A tyrosine on a helix of the target, an AraC family transcriptional regulator from Fluviispira, meets the starting nanobody in two ways: it rests against a proline and shares a backbone hydrogen bond with a glycine. All structures and binding outcomes here are computed predictions, not measurements.

The target sequence: MNVIEMKTPKFLVGIETRTQNSLEIKGEGKIPALWNQFFNFFKIDKKISSDIYAIYSNYESDENGQYDYFIGYEIANPDKYLNGDSYVVKQIEVGTYSVISPINKISENVAYSTWQKIWRMNAKQLGGERLFHTDFEVYTNDKKNGQQSLVNIYLSLKK

The starting nanobody: QVQLVQSGGGLVQAGGSLRLSCAASVRIPGSFVLGWYRQAPGKQRELVADIFGNGTTIYADSGKGRFTISRDNAKNTVYLQMNRLKPEDTAVYYCHAGGLGLSPLDAWGQGTQVTVSS

Backbone model:
């Protein structure tokens, strides 16, 4: 676990759906279809990196309520996508985040086991109380960073 | 339920090549990451390579440009081409299919032995 300060916002473009964990865990959710749509149909020209961001936002309450789930890329200029067509512009705001990585020694891209670990952690173990504002997963393929894990989960914390 | 059936492997002399195959029992959607892992005796299972639905690939350092992962979506099959094999590549190789996001899918193939003799 590592606590970081995000000092500048990130802007992203992607696609989004609204869902809840109880549906996703029992295989009746929307996340698999959104990933399939993303890989088959989502294309943009100018992204900051090939890292894929999955963003949880607009929480109804906590992890037990509804939320928006977004998949996309970080971009420098969100204005060109604000016309409201097929794509959604999202922002990761400045603030304090807990960074959680998978504990297993398999470098898996499945975030599910990491979320199960998170749901069993208290505020002391997380490095603060969860804010439930914007949480996100980063799926990185940047080998130069020496990263051991292919996915990292960022949890917004109360100050 | 996704079942992954592996083929290939066996005994090969150092410097040789092998191609591992892994066929899925059902269509594997692009929402899954397919990969190859290996486990030598007394060691922990380790990543060899992953491939994303959009074709992006990730390789562990152990393959050092000797290994190539690929997928054939029409055949629901993922491959691992292993060239210039070394005795330290000796392991049981497992294919894997994992869901993205909160998908609980975590399917493993049965494993195939690769033995590289000096």
């Amino acid at each position: 676990m590592n606590v970081i300060e995000m000092k500048t916002p990130k802007f992203l473009v992607g696609i989004e759906t609204r869902t809840q964990n109880s549906l996703e865990i029992k295989g009746e959710g929307k996340i698999p279809a959104l990933w399939n749509q993303f890989f088959n149909f989502f294309k943009i020209d100018k992204k900051i990196s090939s890292d894929i961001y999955a963003i949880y936002s607009n929480y109804e309450s906590d992890e037990n309520g509804q939320y928006d789930y977004f998949i996309g890329y970080e971009i420098a200029n969100p204005d060109k996508y604000l016309n409201g067509d097929s794509y959604v512009v999202k922002q990761i705001e400045v603030g304090t985040y807990s960074v959680i990585s998978p504990i297993n020694k398999i470098s898996e891209n499945v975030a599910y086991s990491t979320w199960q670990k998170i749901w069993r952690m208290n505020a002391k173990q997380l490095g603060g109380e969860r804010l439930f504002h914007t949480d996100f997963e980063v799926y990185t393929n940047d080998k130069k960073n020496g990263q051991q894990s292919l996915v990292n989960i960022y949890l917004s914390l109360k100050k | 339920q996704v079942q992954l059936v592996q083929s290939g492997g066996g005994l090969v002399q150092a410097g040789g090549s092998l191609r591992l195959s892994c066929a899925a029992s059902v269509r594997i959607p692009g929402s899954f990451v397919l990969g190859w892992y290996r486990q030598a005796p007394g060691k922990q299972r380790e990543l060899v390579a992953d491939i994303f639905g959009n074709g992006t690939t990730i390789y562990a350092d152990s393959g050092k440009g000797r290994f190539t992962i690929s997928r054939d979506n029409a055949k629901n099959t993922v491959y691992l081409q292993m060239n210039r094999l070394k005795p330290e590549d000796t392991a049981v190789y497992y294919c894997h299919a994992g869901g993205l996001g909160l998908s609980p899918l975590d399917a493993w193939g049965q494993g195939t032995q690769v033995t590289v003799s000096s």

That tyrosine is Tyr112. Together with the target's Trp35, Tyr56, Trp115, Trp119 and Tyr139, it forms an aromatic surface for CDR3, the binder's third binding loop. CDR1 lies beside target Pro32 and Asn36, and CDR2 reaches target Phe39, Asn141 and Leu150. Each mutant changes the best binder so far, called the template, and is compared with it.

Problem: What does Leu102Tyr do in CDR3?

Solution: Predicted binding is about the same, and the template stays. Leucine contacts target Tyr56, Trp115 and Trp119, and the larger tyrosine adds Asn21, Glu24, Ile25 and Tyr112. However, binder Gly101 loses its backbone bond to Tyr112, which may cancel the benefit.

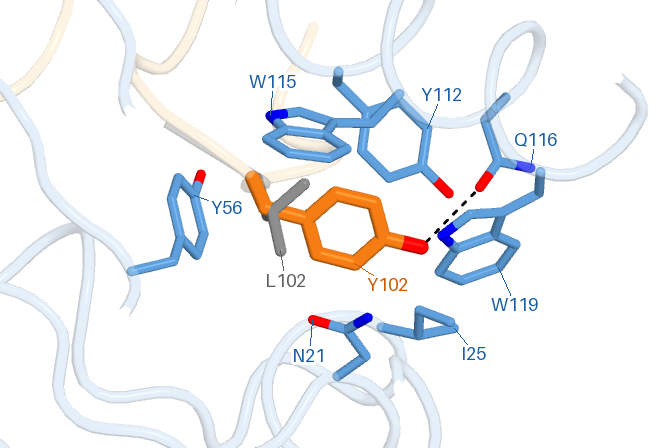
Leu102Tyr, with the old side chain gray, the new one orange, and target residues including Tyr56, Tyr112 and Trp115 blue. Dashes in these pictures mark polar contacts in a single prediction; the description keeps to bonds found in a majority of the models.

Problem: How does Phe52Leu fare in CDR2?

Solution: Predicted affinity rises, and this mutant becomes the template. Both hydrophobic side chains lie against target Phe39, so the contacts do not explain the gain.

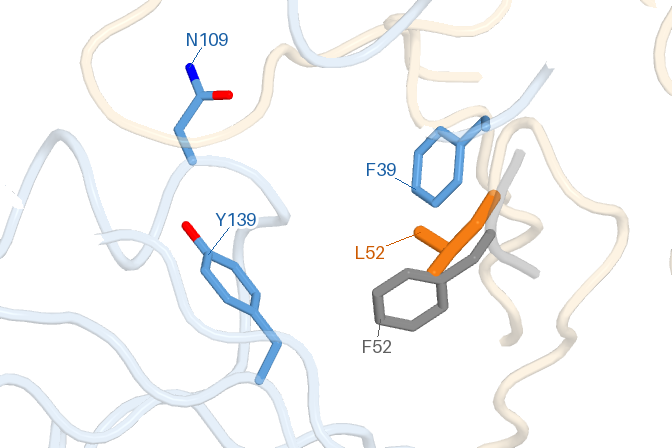
Phe52Leu beside target Phe39, Asn109 and Tyr139.

Problem: What about Val33Ile/Leu100Tyr, in CDR1 and CDR3?

Solution: The pair is expected to help, and both changes are kept. Valine has no steady partner, while the longer isoleucine reaches target Leu150. Tyrosine keeps leucine's contacts with target Trp35, Phe39 and Tyr139, aromatic neighbors that may suit a ring. Either change could be responsible.

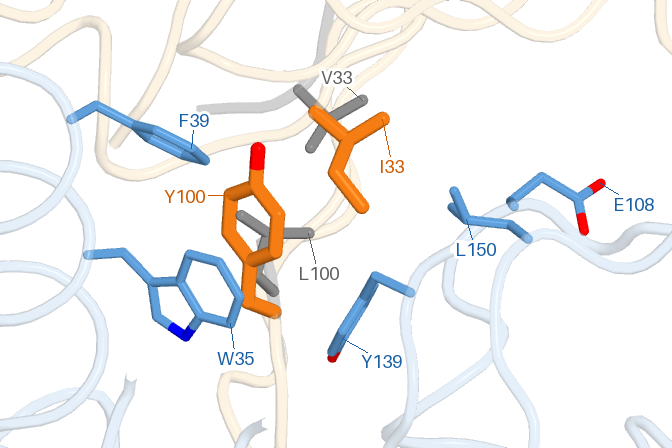
Val33Ile/Leu100Tyr with target Trp35, Phe39, Tyr139 and Leu150.

Problem: What follows from Gly30Arg/Asn54Tyr, in CDR1 and CDR2?

Solution: Predicted binding is much weaker. Arginine leans on target Phe39, replacing glycine's backbone hydrogen bond to target Asn36. Tyrosine stays on Phe39 and bonds to the backbone of target Phe38, while binder Ser31 leaves target Pro32. Disturbing CDR1 may be the cost, though the two effects cannot be separated.

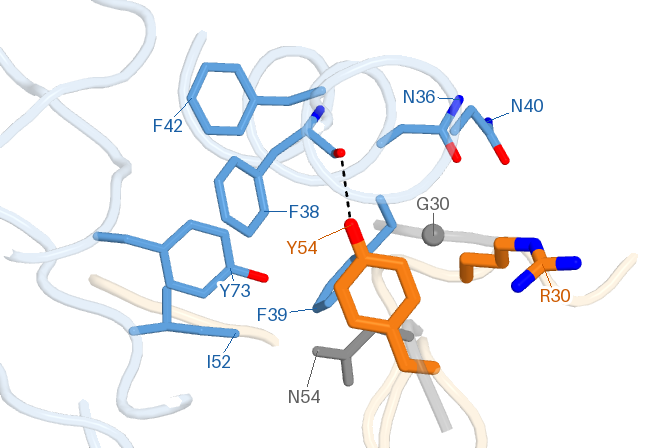
Gly30Arg/Asn54Tyr near target Asn36, Phe38 and Phe39.

Problem: How does CDR2 respond to Ile58Asp?

Solution: Predicted affinity falls. Isoleucine touches target Asn141, Gln148 and Leu150, but aspartate retains only Asn141. A short, charged side chain is probably a poor partner for the hydrophobic Leu150.

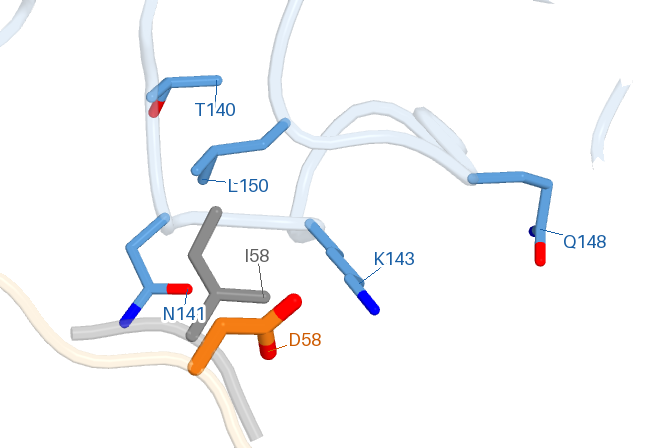
Ile58Asp with target Asn141, Gln148 and Leu150.

Problem: What happens with Pro29Asp in CDR1?

Solution: This is a predicted gain, and it enters the template. Proline only grazes target Asn36, whereas aspartate settles against it, plausibly a better match for a polar amide. Farther away, the binder's framework residues Arg45 and Trp108 pick up target Ile106, so some benefit may be indirect.

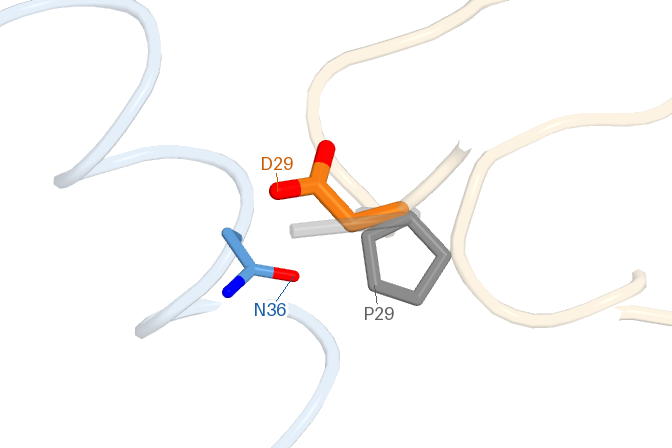
Pro29Asp beside target Asn36.

Problem: What is the effect of Gly30Ile/Gly53Lys, in CDR1 and CDR2?

Solution: The predicted effect is strongly negative. Isoleucine meets target Pro32 but loses glycine's backbone bond to Asn36. Lysine turns a glancing contact with target Phe39 into a full one and hydrogen-bonds to target Asn40. The binder shifts its position, perhaps to make room for the new side chains.

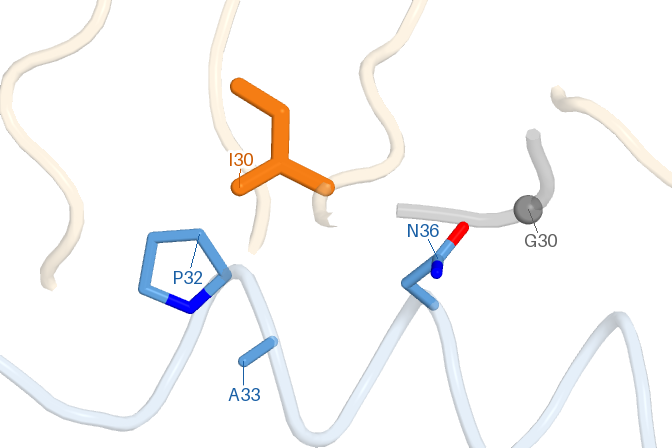
Gly30Ile near target Pro32, Ala33 and Asn36, with the old binder laid onto the new pose.

Problem: Does Asn54Leu in CDR2 make a difference?

Solution: It brings a large predicted loss. Both residues touch target Phe39, but the binder moves, and its Gly30, Ser31 and Arg45 lose their respective contacts with target Asn36, Pro32 and Ile106. Leucine looks like a natural partner for phenylalanine, yet asparagine seems to support the wider arrangement better.

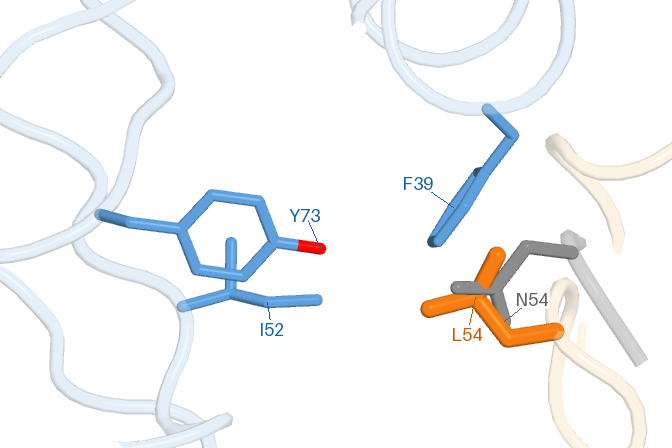
Asn54Leu with target Phe39, Ile52 and Tyr73.

Problem: How does Ser31Ala/Leu52Phe, in CDR1 and CDR2, compare?

Solution: Predicted binding is weaker. Position 31 still touches target Pro32, and position 52 still touches Leu150, its target partner in this template. The framework loses hold of target Ile106. The outcome agrees with the earlier preference for leucine over phenylalanine, although alanine may contribute.

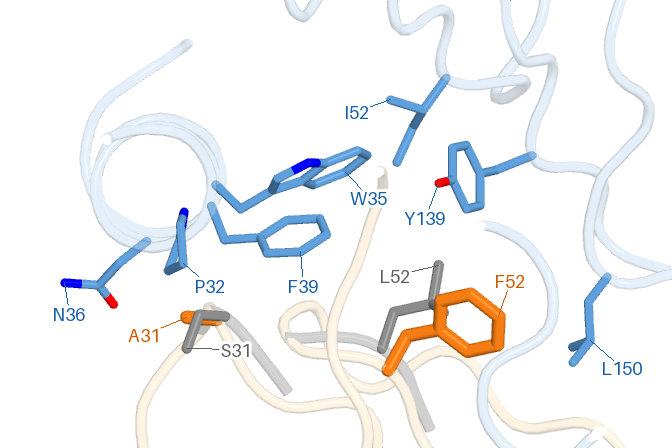
Ser31Ala/Leu52Phe with target Pro32, Phe39 and Leu150.

Problem: What comes of Gly53Leu/Tyr100Val, in CDR2 and CDR3?

Solution: Predicted affinity falls sharply. In the template, glycine brushes target Phe39 and tyrosine sits among target Trp35, Phe39 and Tyr139. The mutant cannot be placed reliably on the target, so crowding at 53 and lost aromatic packing at 100 are only guesses.

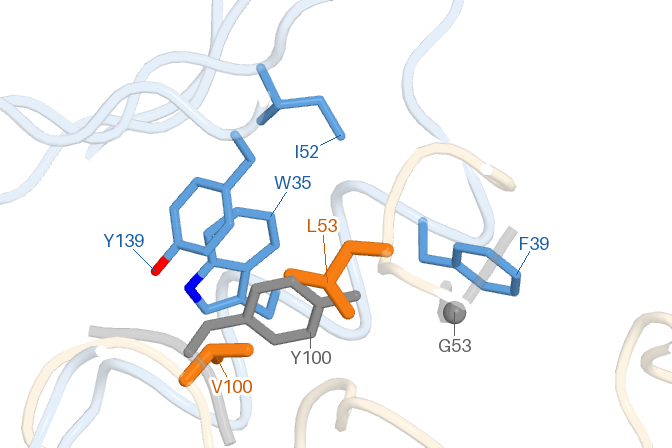
Gly53Leu/Tyr100Val with target Trp35, Phe39 and Tyr139.

Problem: What does Pro104Gln do in CDR3?

Solution: The predicted effect is roughly neutral, and proline stays. Glutamine preserves the contact with target Tyr112 and adds a hydrogen bond to the backbone of target Ile25. That bond may only repay the cost of ordering a flexible side chain.

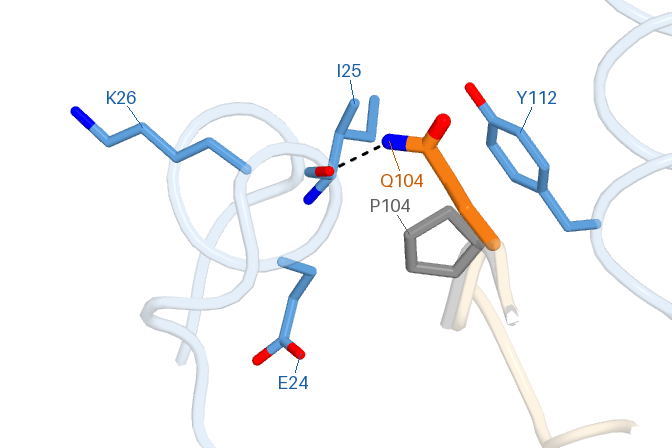
Pro104Gln beside target Ile25 and Tyr112.

Problem: How does Leu52Tyr fare in CDR2?

Solution: Predicted affinity holds about level, so leucine remains. Tyrosine trades packing against target Leu150 for a hydrogen bond to the backbone of target Thr140. Since this ring is tolerated, size alone is unlikely to explain leucine's advantage over phenylalanine.

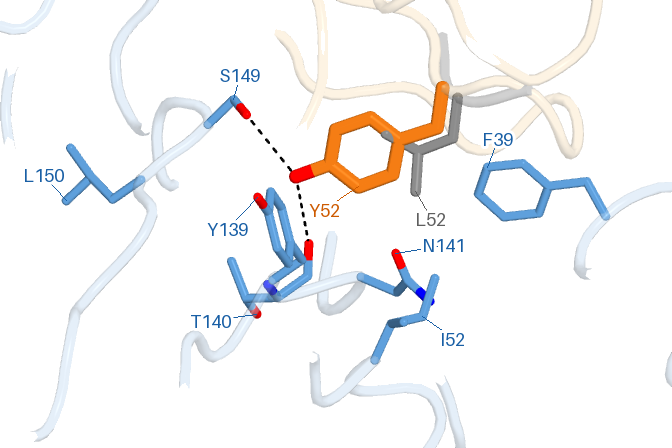
Leu52Tyr with target Phe39, Thr140 and Leu150.

Problem: What happens with Leu102Pro in CDR3?

Solution: Predicted binding is stronger, and the template takes the change. Leucine touches target Asn21, Tyr56, Trp115 and Trp119. Proline keeps only Tyr56 of these and adds target Glu24 and Ile31, while binder Pro104 gains target Ile25. Proline restricts the backbone and may hold the loop in a shape that fits.

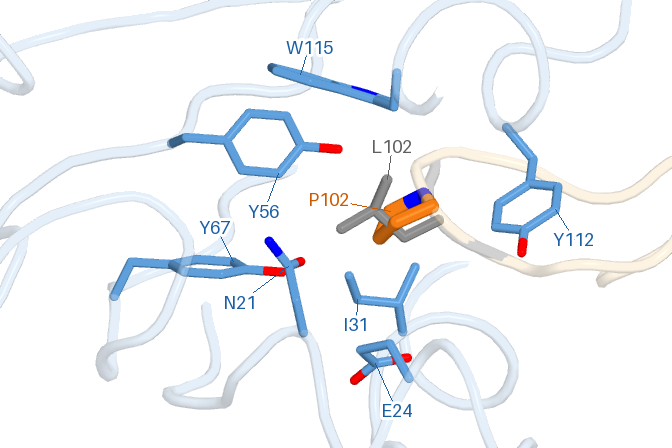
Leu102Pro among target Glu24, Ile31, Tyr56 and Trp115.

Problem: And Gly101Ser, next door in CDR3?

Solution: It is expected to hurt considerably. Glycine's backbone hydrogen-bonds to target Tyr139 and to the backbone of target Tyr112. Serine loses both bonds and merely skims those residues and target Ile31, Tyr69 and Ala111. Even a small side chain appears to prevent the close approach.

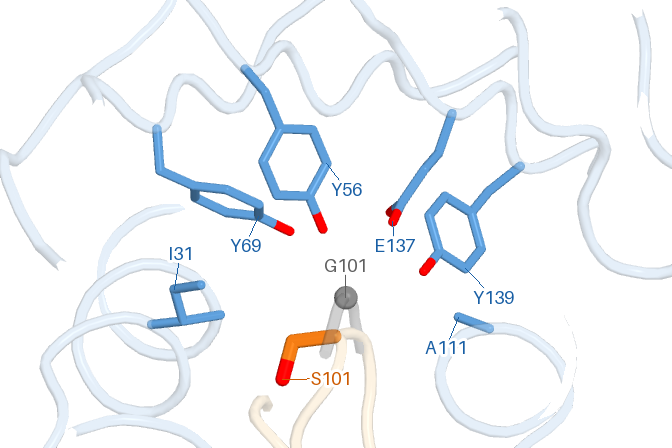
Gly101Ser with target Ile31, Tyr69, Ala111 and Tyr139.

Problem: Does Ile58Leu matter in CDR2?

Solution: Predicted binding is essentially unchanged, and isoleucine stays. Leucine keeps target Asn141 and Leu150 and adds Lys143. Set beside the aspartate result, this suggests that hydrophobic character counts for more than branching here.

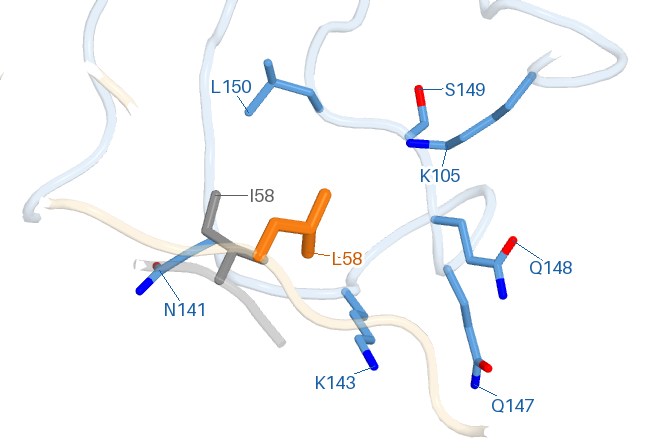
Ile58Leu beside target Asn141, Lys143 and Leu150.

Problem: What does Gly30Ile do by itself in CDR1?

Solution: The predicted loss is large. Isoleucine rests against target Asn36 and Phe39, but glycine's backbone bond to Asn36 disappears. A new bond from binder Asp29 to Asn36 apparently cannot compensate. Glycine may permit a backbone shape that bulkier residues resist.

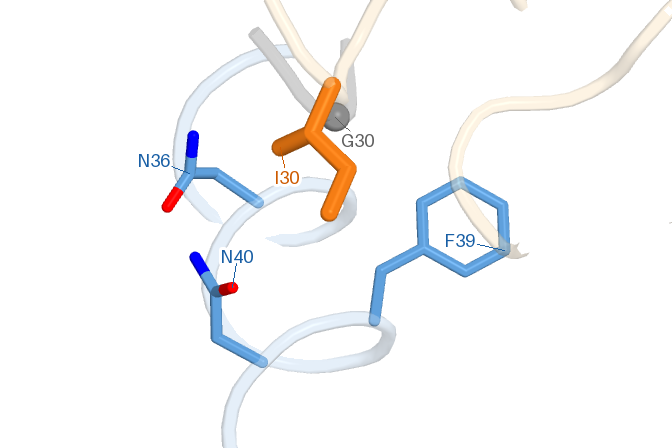
Gly30Ile with target Asn36, Phe39 and Asn40.

Problem: How does CDR3 respond to Gly101Tyr?

Solution: Predicted affinity falls steeply. The ring reaches target Tyr56, Ala111, Tyr112, Trp115 and Trp119, but the backbone bonds to Tyr112 and Tyr139 vanish, as they do with serine. Broad aromatic contact seems a poor substitute for them.

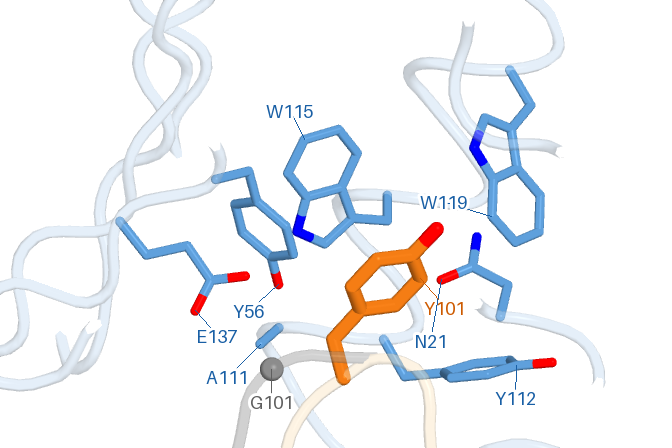
Gly101Tyr among target Tyr56, Tyr112, Trp115 and Trp119.

Problem: What is the effect of Ile33Asn in CDR1?

Solution: The predicted effect is negative. In this template isoleucine lies against target Asn109, whereas asparagine finds no lasting partner. Binder Asp50 also loses its hydrogen bond to Asn109, suggesting that isoleucine helps position that residue.

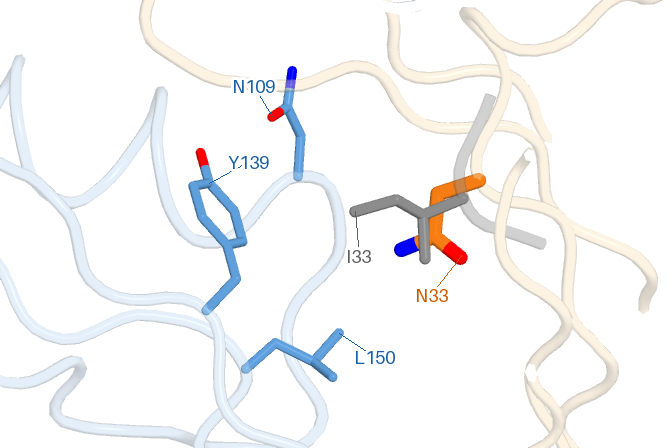
Ile33Asn near target Asn109, Tyr139 and Leu150.

The best design overall carries Pro29Asp/Val33Ile/Phe52Leu/Leu100Tyr/Leu102Pro. Its predicted binding is much stronger than the starting nanobody's, and its interface is modelled with confidence.

Its sequence: QVQLVQSGGGLVQAGGSLRLSCAASVRIDGSFILGWYRQAPGKQRELVADILGNGTTIYADSGKGRFTISRDNAKNTVYLQMNRLKPEDTAVYYCHAGGYGPSPLDAWGQGTQVTVSS

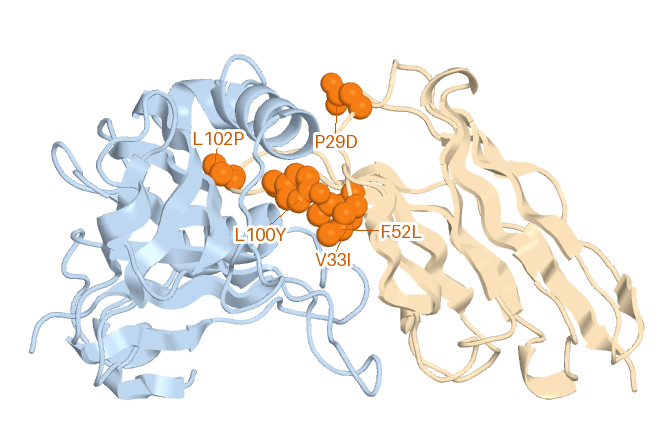
The whole final complex, with the target pale blue, the binder pale orange, and side chains that differ from the start as orange spheres.

The predictions favor a binder whose backbone can come close to this target. Binder Gly101 bonds to target Tyr112 and Tyr139, and binder Gly30 bonds to target Asn36. In CDR3, they favor a rigid proline at 102 against target Glu24, Ile31 and Tyr56, while 104 accepts proline or glutamine. Tyrosine at 100, facing target Trp35, Phe39 and Tyr139, is favored jointly with isoleucine at 33.

Around that core, the preferred binder has aspartate at 29 beside target Asn36, asparagine at 54 on target Phe39, leucine or tyrosine at 52, and isoleucine or leucine at 58 against target Leu150. The predictions argue against short polar replacements at 33 and 58, leucine at 54, and replacing the glycine at 30 or 101, even when the new side chain touches more of the target.